# Tuning an antibody against a Chloroflexota monooxygenase

The target, antibiotic biosynthesis monooxygenase from Chloroflexota: MYIVVVHSHIQPEHVERFREVTVENAEASRREAGCVRFDVIQQADDPTRFTFIEMFKSKEDGARHLETSHFTKWLEEAVPLMTEPRTRVIYQDVSLT

The starting antibody Fv: VH: EVQLVQSGAEVKKPGSSVKVSCKASGGVPPNLQVSWVRQAPGQGLEWMGVIRLSDGKTNYAQKFQGRVTITADESTSTAYMELSSLRSEDTAVYYCARFTLHSGRLDSWGQGTLVTVSS VL: NFMLTQPHSVSESPGKTVTISCTRSSGSIKRSWLQWYQQRPGSAPTTVIYENSERPSGVPDRFSGSIDSSSNSASLTISGLKTEDEADYYCQSYDWGKGVNVFGGGTKLTVL

In silico complex, binder last:
């Protein structure tokens, strides 16, 4: 299992647009054969902060995700809405449902 | 890993056009983007434009808008850069490179193509 | 569009440390990742730093990159200078708003 946790900080005036484009990407990403989970969550007490929990069958499937047209579209539409580049950290599973 | 191989050197007269090819082989990614960058003798790197091979989407540096045309043939994994109305100051080495959007970086540079514009 | 400004040349002795600056003219340097390329005469550029501070495989750890928001600049630092480090160095960043790449003017590093 290949687990990627992404953190994004969004310009306040762009939060609704970011949610919109990110939901579209998440839906398309879940249709990828190698994608096991693609969750988007927003910090409850700071709506400018989002976390993605991405799970792929393999590292190679994670790399294929980065080459998809839906991810390319997300980069073009979402990155200009951020205050800084998103962070990506690789995790290992300890206990998953 | 993708490799980019460019067409050979060209000598051109002022007012003509040049078309340089850039063929991708090896580990060609499905959404390959190819940028073109030139370097005049003794000068710095100058970005010209980019193409996404899968759908032909392009973007150009403002300086070259109207003179540069970047095209691709996805079936052969080849990008092309055409520069028209050549002048002596267009004498340069022309590079292609893989552009990785999520990183914003260039890598896998081709070997370069010298274009000389002289009478 | 923003511009990236580098010093024209820097020099330093073998074994010493040099820093090459790259200053962004408008908008925050934090808005996009910054890359550094090394170019030896007659060769294509190669990446020495990407995403502000990451080193590609094969690049020695004496190469490091950083950004500084207060001066709106990036720095390439090369410690333990070797004569083989003598090259031109370029910074580059992607302008997400315009969809273009921007290069700095380049810095000639001389190792004396």
């Amino acid at each position: 299992m290949y687990i990627v946790v992404v953190h994004s900080h969004i310009q306040p005036e762009h939060v609704e647009r970011f949610r919109e484009v990110t939901v579209e990407n998440a839906e398309a990403s879940r249709r990828e054969a190698g994608c096991v989970r693609f969750d988007v969550i927003q910090q409850a007490d700071d709506p400018t902060r989002f976390t993605f929990i991405e799970m792929f069958k393999s590292k190679e499937d994670g790399a294929r995700h980065l080459e998809t047209s839906h991810f390319t579209k997300w980069l073009e539409e979402a990155v200009p809405l951020m205050t800084e580049p998103r962070t990506r950290v690789i995790y290992q599973d300890v206990s998953l449902t | 890993e993708v490799q980019l191989v460019q067409s050979g050197a060209e000598v051109k007269k002022p007012g003509s056009s040049v078309k340089v090819s850039c063929k991708a082989s090896g580990g060609v990614p499905p959404n390959l983007q190819v940028s073109w960058v030139r370097q005049a003798p003794g000068q710095g790197l100058e970005w010209m434009g980019v193409i996404r091979l899968s759908d032909g989407k392009t973007n150009y540096a403002q300086k070259f808008q109207g003179r540069v045309t970047i095209t691709a043939d996805e079936s052969t994994s080849t990008a092309y850069m055409e520069l028209s109305s050549l002048r002596s100051e267009d004498t340069a080495v022309y590079y292609c490179a893989r552009f990785t959007l999520h990183s914003g970086r260039l890598d896998s540079w081709g070997q370069g193509t010298l274009v000389t514009v002289s009478s | 569009n923003f511009m990236l400004t580098q010093p024209h040349s820097v020099s330093e002795s073998p074994g010493k440390t040099v820093t090459i600056s790259c200053t962004r003219s408008s908008g925050s340097i934090k808005r996009s990742w910054l890359q550094w390329y090394q170019q030896r005469p007659g060769s294509a550029p190669t990446t020495v730093i990407y995403e502000n501070s990451e080193r590609p495989s094969g690049v020695p750890d004496r190469f490091s990159g950083s950004i500084d928001s207060s001066s709106n600049s990036a720095s390439l630092t090369i410690s333990g200078l070797k004569t083989e480090d003598e090259a031109d160095y370029y910074c580059q960043s992607y302008d997400w708003g315009k969809g273009v790449n921007v290069f700095g003017g380049g810095t000639k590093l001389t190792v004396l």

The site includes a helical stretch from Leu66 to Pro80 and the loop running on to Arg86. It offers two acidic side chains, Glu67 and Glu76, and nonpolar surface at Leu75, Val79, Pro80 and Pro85.

Binder residues carry H: for the heavy chain or L: for the light, while target residues have no prefix. Numbering runs sequentially along each chain. All structures and outcomes here are computed predictions, not laboratory measurements.

## Round 1

Does H:Asn31 to Leu, in CDR-H1, leave affinity intact?

Result: Yes, predicted affinity is intact. A hydrogen bond to Thr72 gives way to packing against Thr68 and Ser69, and two packing contacts elsewhere disappear. The trade appears even, and the starting design remains the running best.

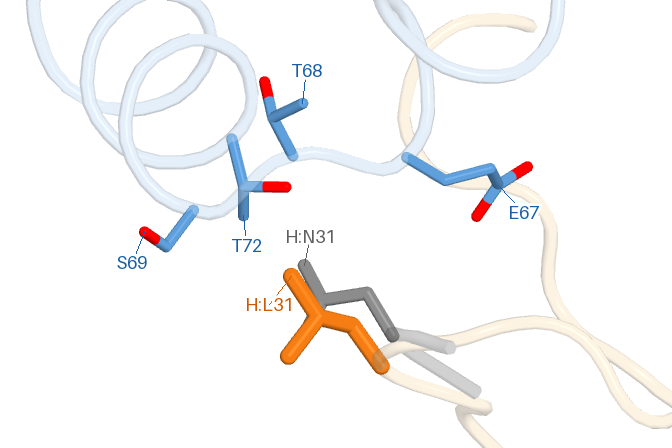
H:Asn31 to Leu near Glu67, Thr68, Ser69 and Thr72, with the old side chain gray, the new one orange and target residues blue. In every panel, a dashed line is a polar contact in that particular model; the text follows the consensus of the predictions, so the two can differ.

## Round 2

Would H:Arg52 to Gly in CDR-H2, with L:Lys30 to Tyr in CDR-L1, mature affinity?

Result: No, predicted affinity erodes sharply. H:Arg52 forms a salt bridge with Glu76, whereas L:Lys30 only grazes the target's loop. Losing the bridge is a plausible cause, but the replacements come together and the variant cannot be placed reliably on the target.

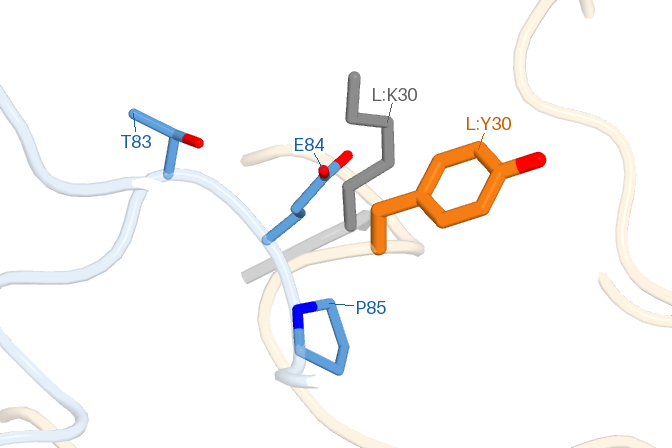
L:Lys30 to Tyr beside Thr83, Glu84 and Pro85.

## Round 3

Does H:Thr100 to Ile, in CDR-H3, enhance affinity over the running best?

Result: No, modelled affinity is comparable. Neither side chain holds a lasting contact with the target. Elsewhere, H:Asn31 moves its hydrogen bond from Thr72 to the Glu67 backbone, and L:Trp96 leaves Pro80.

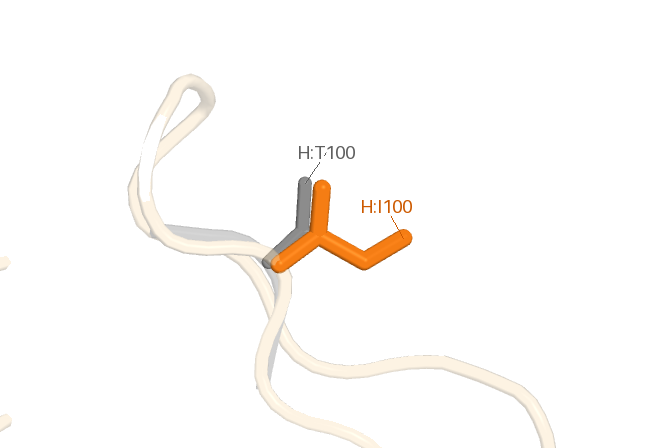
H:Thr100 to Ile, with no target residue close enough to draw.

## Round 4

If we introduce H:Asn31 to Thr and, in CDR-H3, H:Arg98 to Gln, should the binder improve?

Result: No, expect no meaningful change. Glutamine gives up arginine's salt bridge with Glu67, while threonine packs and hydrogen-bonds against Glu67 in place of the old Thr72 bond. Either the new contacts compensate or the bridge contributes little.

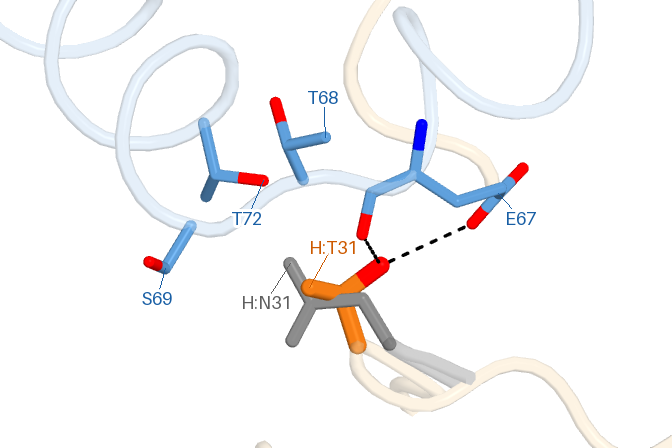
H:Asn31 to Thr near Glu67, Thr68, Ser69 and Thr72.

## Round 5

Does L:Trp96 to Val, in CDR-L3, leave affinity unchanged?

Result: No, predicted affinity actually increases, and this variant becomes the running best. Tryptophan lies against Leu75, Val79 and Pro80, and valine keeps only the last two. The H:Arg98 bridge to Glu67 and H:His102 packing against Leu66 also go. A compact nonpolar side chain may fit this patch more comfortably, but the contacts alone do not explain the gain.

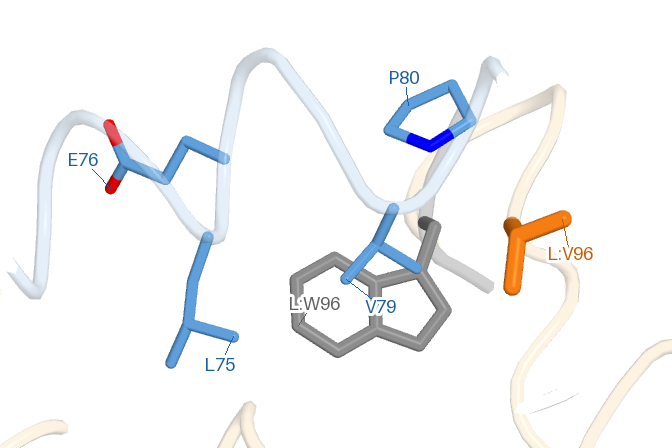
L:Trp96 to Val beside Leu75, Glu76, Val79 and Pro80.

## Round 6

Would H:Leu101 to Ile in CDR-H3, with L:Arg31 to Gln in CDR-L1, count as affinity maturation?

Result: No, computed affinity falls steeply. In the running best, H:Leu101 rests against Leu75 and Glu76, while L:Arg31 touches Thr83 and hydrogen-bonds to the backbone of Pro80 and Met82. The variant yields no dependable bound structure. Isoleucine branches nearer the backbone, and glutamine lacks arginine's reach and charge, so either could disturb the fit.

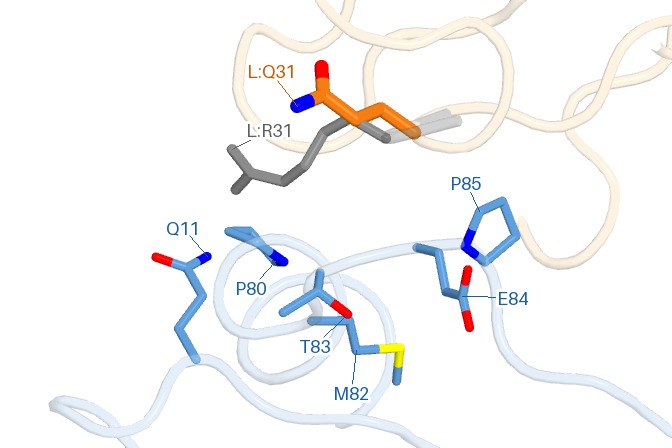
L:Arg31 to Gln near Gln11, Pro80 and Met82 through Pro85.

## Round 7

Does pairing H:Gly104 to Glu in CDR-H3 with L:Gly97 to Asn in CDR-L3 enhance affinity?

Result: Yes, predicted affinity is greatly enhanced, and both replacements join the running best. Neither glycine has a stable target contact, and the glutamate and asparagine merely brush Val79 and Pro80, respectively. Elsewhere, however, H:Arg98 regains its Glu67 bridge, and H:His102 returns to Leu66 and adds a backbone hydrogen bond to Arg86. Glycine is unusually flexible, so replacing it may steady these loops, though neither replacement can be credited separately.

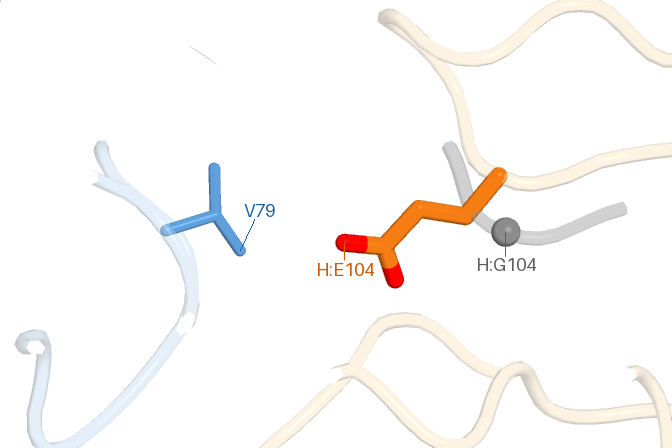
H:Gly104 to Glu beside Val79.

## Round 8

If we introduce L:Ser32 to Asp in CDR-L1, should we expect improvement?

Result: No, expect much the same binding. Both side chains only skim Pro85, so the added charge finds no partner. L:Val96 gains packing against Pro80 as L:Arg31 loses its bond to that residue's backbone.

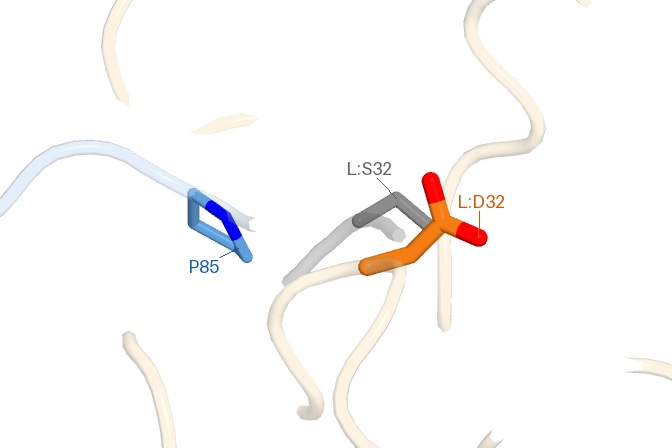
L:Ser32 to Asp beside Pro85.

## Round 9

Does L:Lys30 to Arg leave affinity intact?

Result: Yes, predicted affinity holds. Arginine keeps both the positive charge and the glancing contact with Thr83, Glu84 and Pro85, which fits a position at the interface's rim.

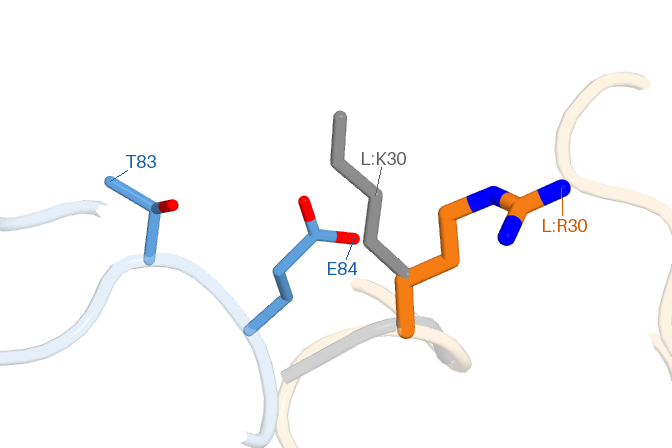
L:Lys30 to Arg near Thr83 and Glu84.

## Round 10

Would H:Asn31 to His, with the framework replacement L:Trp33 to Ala, mature affinity?

Result: No, modelled affinity erodes. Histidine bonds to Ser69 instead of the Glu67 backbone. Tryptophan's broad ring covers Pro85 and Arg86, whereas alanine scarcely reaches Pro85, and H:His102 also loses Leu66. Since H:31 tolerates other replacements, the missing ring is the likelier cause, though it is not tested alone.

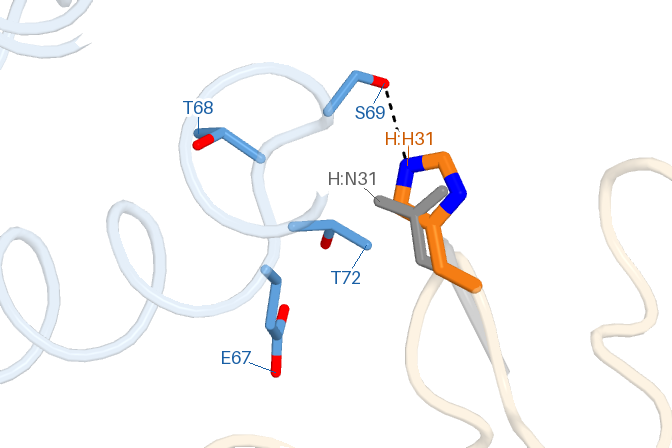
H:Asn31 to His near Glu67, Thr68, Ser69 and Thr72.

## Round 11

Does the variant combining H:Asn31 to Phe and H:Leu101 to Glu show enhanced affinity?

Result: No, predicted affinity is diminished. Phenylalanine trades the Glu67 backbone bond for packing along Glu67, Thr68 and Ser69. Glutamate keeps leucine's contact with Leu75 but brings a negative charge close to Glu76. The H:Arg98 bridge and the H:His102 bond to Arg86 both vanish. Charge repulsion is a reasonable explanation, although phenylalanine may contribute.

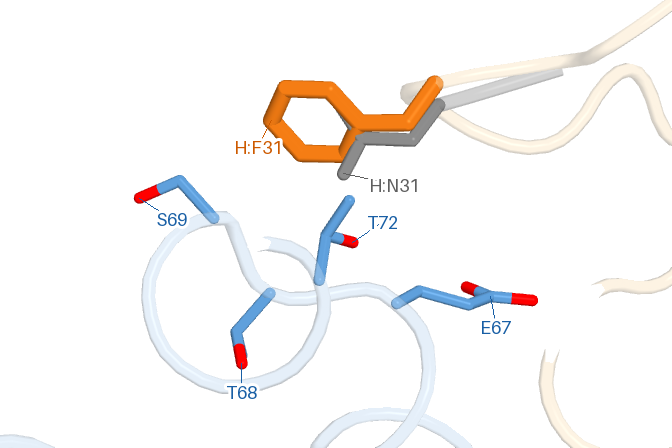
H:Asn31 to Phe near Glu67, Thr68, Ser69 and Thr72.

## Round 12

If we introduce L:Lys30 to Ala and L:Ser32 to Thr, should the binder improve?

Result: No, expect no real change. Both positions stay in faint contact with the target's loop, and L:Val96 picks up Pro80. Lysine's length and charge appear dispensable here.

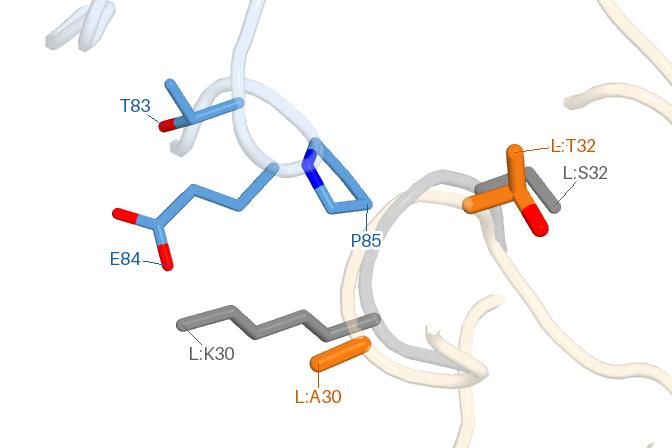
L:Lys30 to Ala and L:Ser32 to Thr beside Thr83, Glu84 and Pro85.

## Round 13

Do H:Asn31 to Asp and L:Arg31 to Thr leave affinity intact?

Result: No, computed affinity drops. Aspartate bonds to Thr72 instead of the Glu67 backbone. Threonine only grazes the loop and loses arginine's bonds to the Pro80 and Met82 backbone. Together with round 6, this suggests that those carbonyls suit a long, positive hydrogen-bond donor, although neither round isolates it.

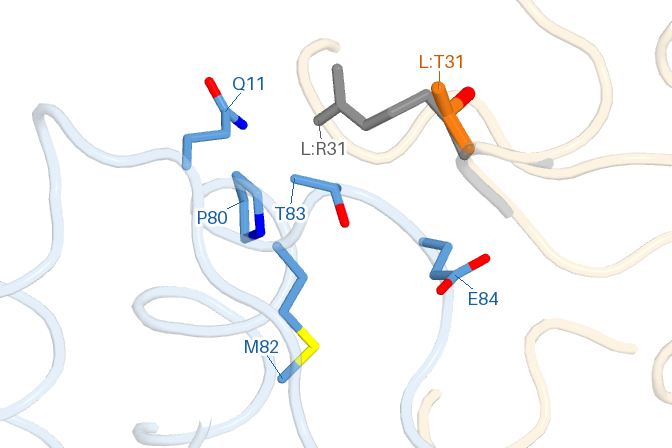
L:Arg31 to Thr near Gln11, Pro80, Met82, Thr83 and Glu84.

## Round 14

Would H:Gln33 to Leu with H:Val34 to Ile, both in CDR-H1, mature affinity?

Result: No, predicted affinity stays flat. Neither position engages the target consistently before or after. L:Val96 again gains Pro80, with no evident benefit.

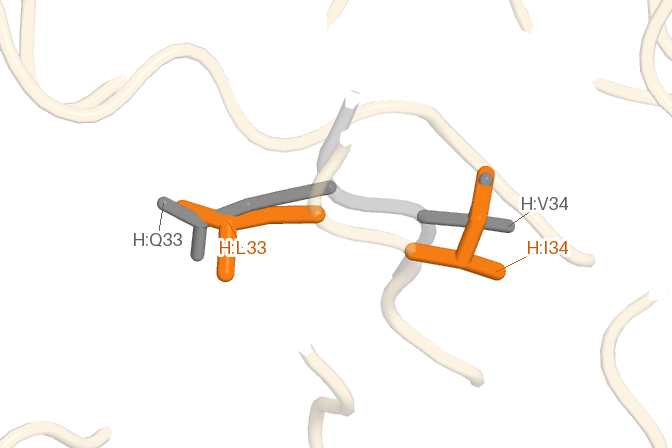
H:Gln33 to Leu and H:Val34 to Ile, with no target residue close enough to draw.

## Round 15

Does L:Ser32 to Val enhance affinity over the running best?

Result: No, modelled affinity is comparable, so the round 7 design stays in place. Valine, like serine, hardly meets Pro85. Added packing of H:Asn31 against Glu67 and L:Val96 against Pro80 makes no clear difference.

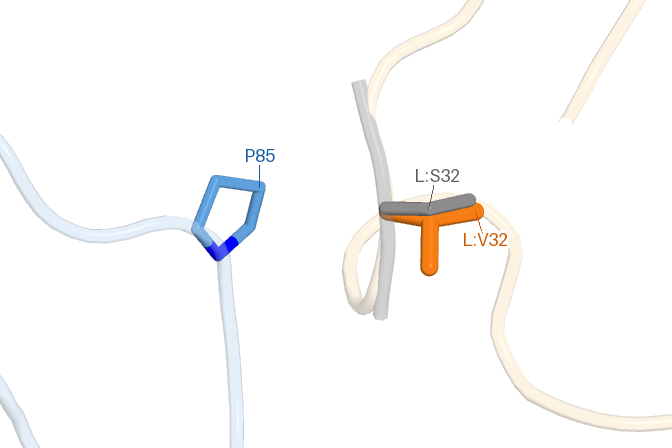
L:Ser32 to Val beside Pro85.

## Round 16

If we introduce H:Thr100 to Ile with L:Gly99 to Phe in CDR-L3, should the binder improve?

Result: Yes, improvement is expected, and both replacements are kept. H:100 still makes no steady contact, but phenylalanine lies against Glu76, where glycine offers nothing. Its ring may cover the nonpolar stem of that side chain. Round 3 finds the isoleucine neutral alone, which points to phenylalanine, although that comparison uses an earlier design.

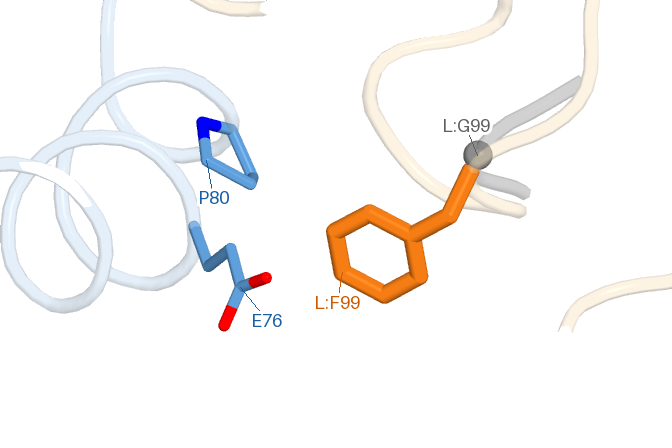
L:Gly99 to Phe beside Glu76 and Pro80.

## What this target wants

The overall best design: VH: EVQLVQSGAEVKKPGSSVKVSCKASGGVPPNLQVSWVRQAPGQGLEWMGVIRLSDGKTNYAQKFQGRVTITADESTSTAYMELSSLRSEDTAVYYCARFILHSERLDSWGQGTLVTVSS VL: NFMLTQPHSVSESPGKTVTISCTRSSGSIKRSWLQWYQQRPGSAPTTVIYENSERPSGVPDRFSGSIDSSSNSASLTISGLKTEDEADYYCQSYDVNKFVNVFGGGTKLTVL

It carries H:Thr100 to Ile, H:Gly104 to Glu, L:Trp96 to Val, L:Gly97 to Asn and L:Gly99 to Phe, and is predicted to bind far better than the start.

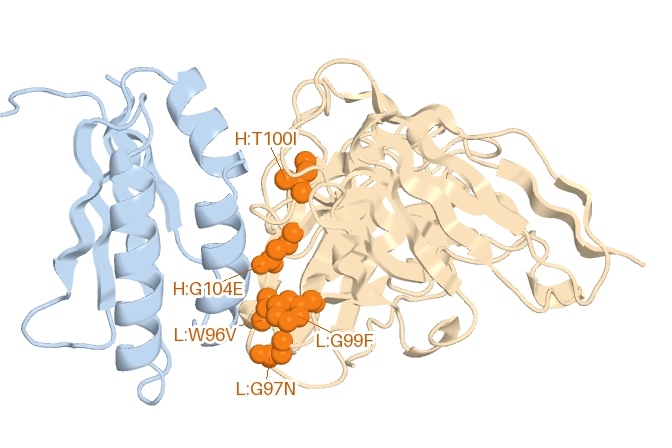
The final complex, with the target pale blue, the binder pale orange and side chains that differ from the start as orange spheres.

The predictions favor positive partners for the target's acids. H:Arg52 and H:Lys57 pair with Glu76, and H:Arg98 pairs with Glu67, though that bridge appears less essential. Along the target's loop, they favor arginine at L:31 to reach the backbone and a broad aromatic ring at L:33 over Pro85.

Against the helical stretch, the favored pattern is leucine at H:101 on Leu75, compact valine at L:96 on Val79 and phenylalanine at L:99 beside Glu76, with H:His102 spanning Leu66 and Arg86. Replacing the glycines at H:104 and L:97 together is strongly favored despite little direct contact.

The predictions offer little reward for varying L:30, L:32, H:33 or H:34. On the evidence of paired replacements, they argue against putting negative charge near Glu76 or shortening H:Arg52, L:Arg31 or L:Trp33.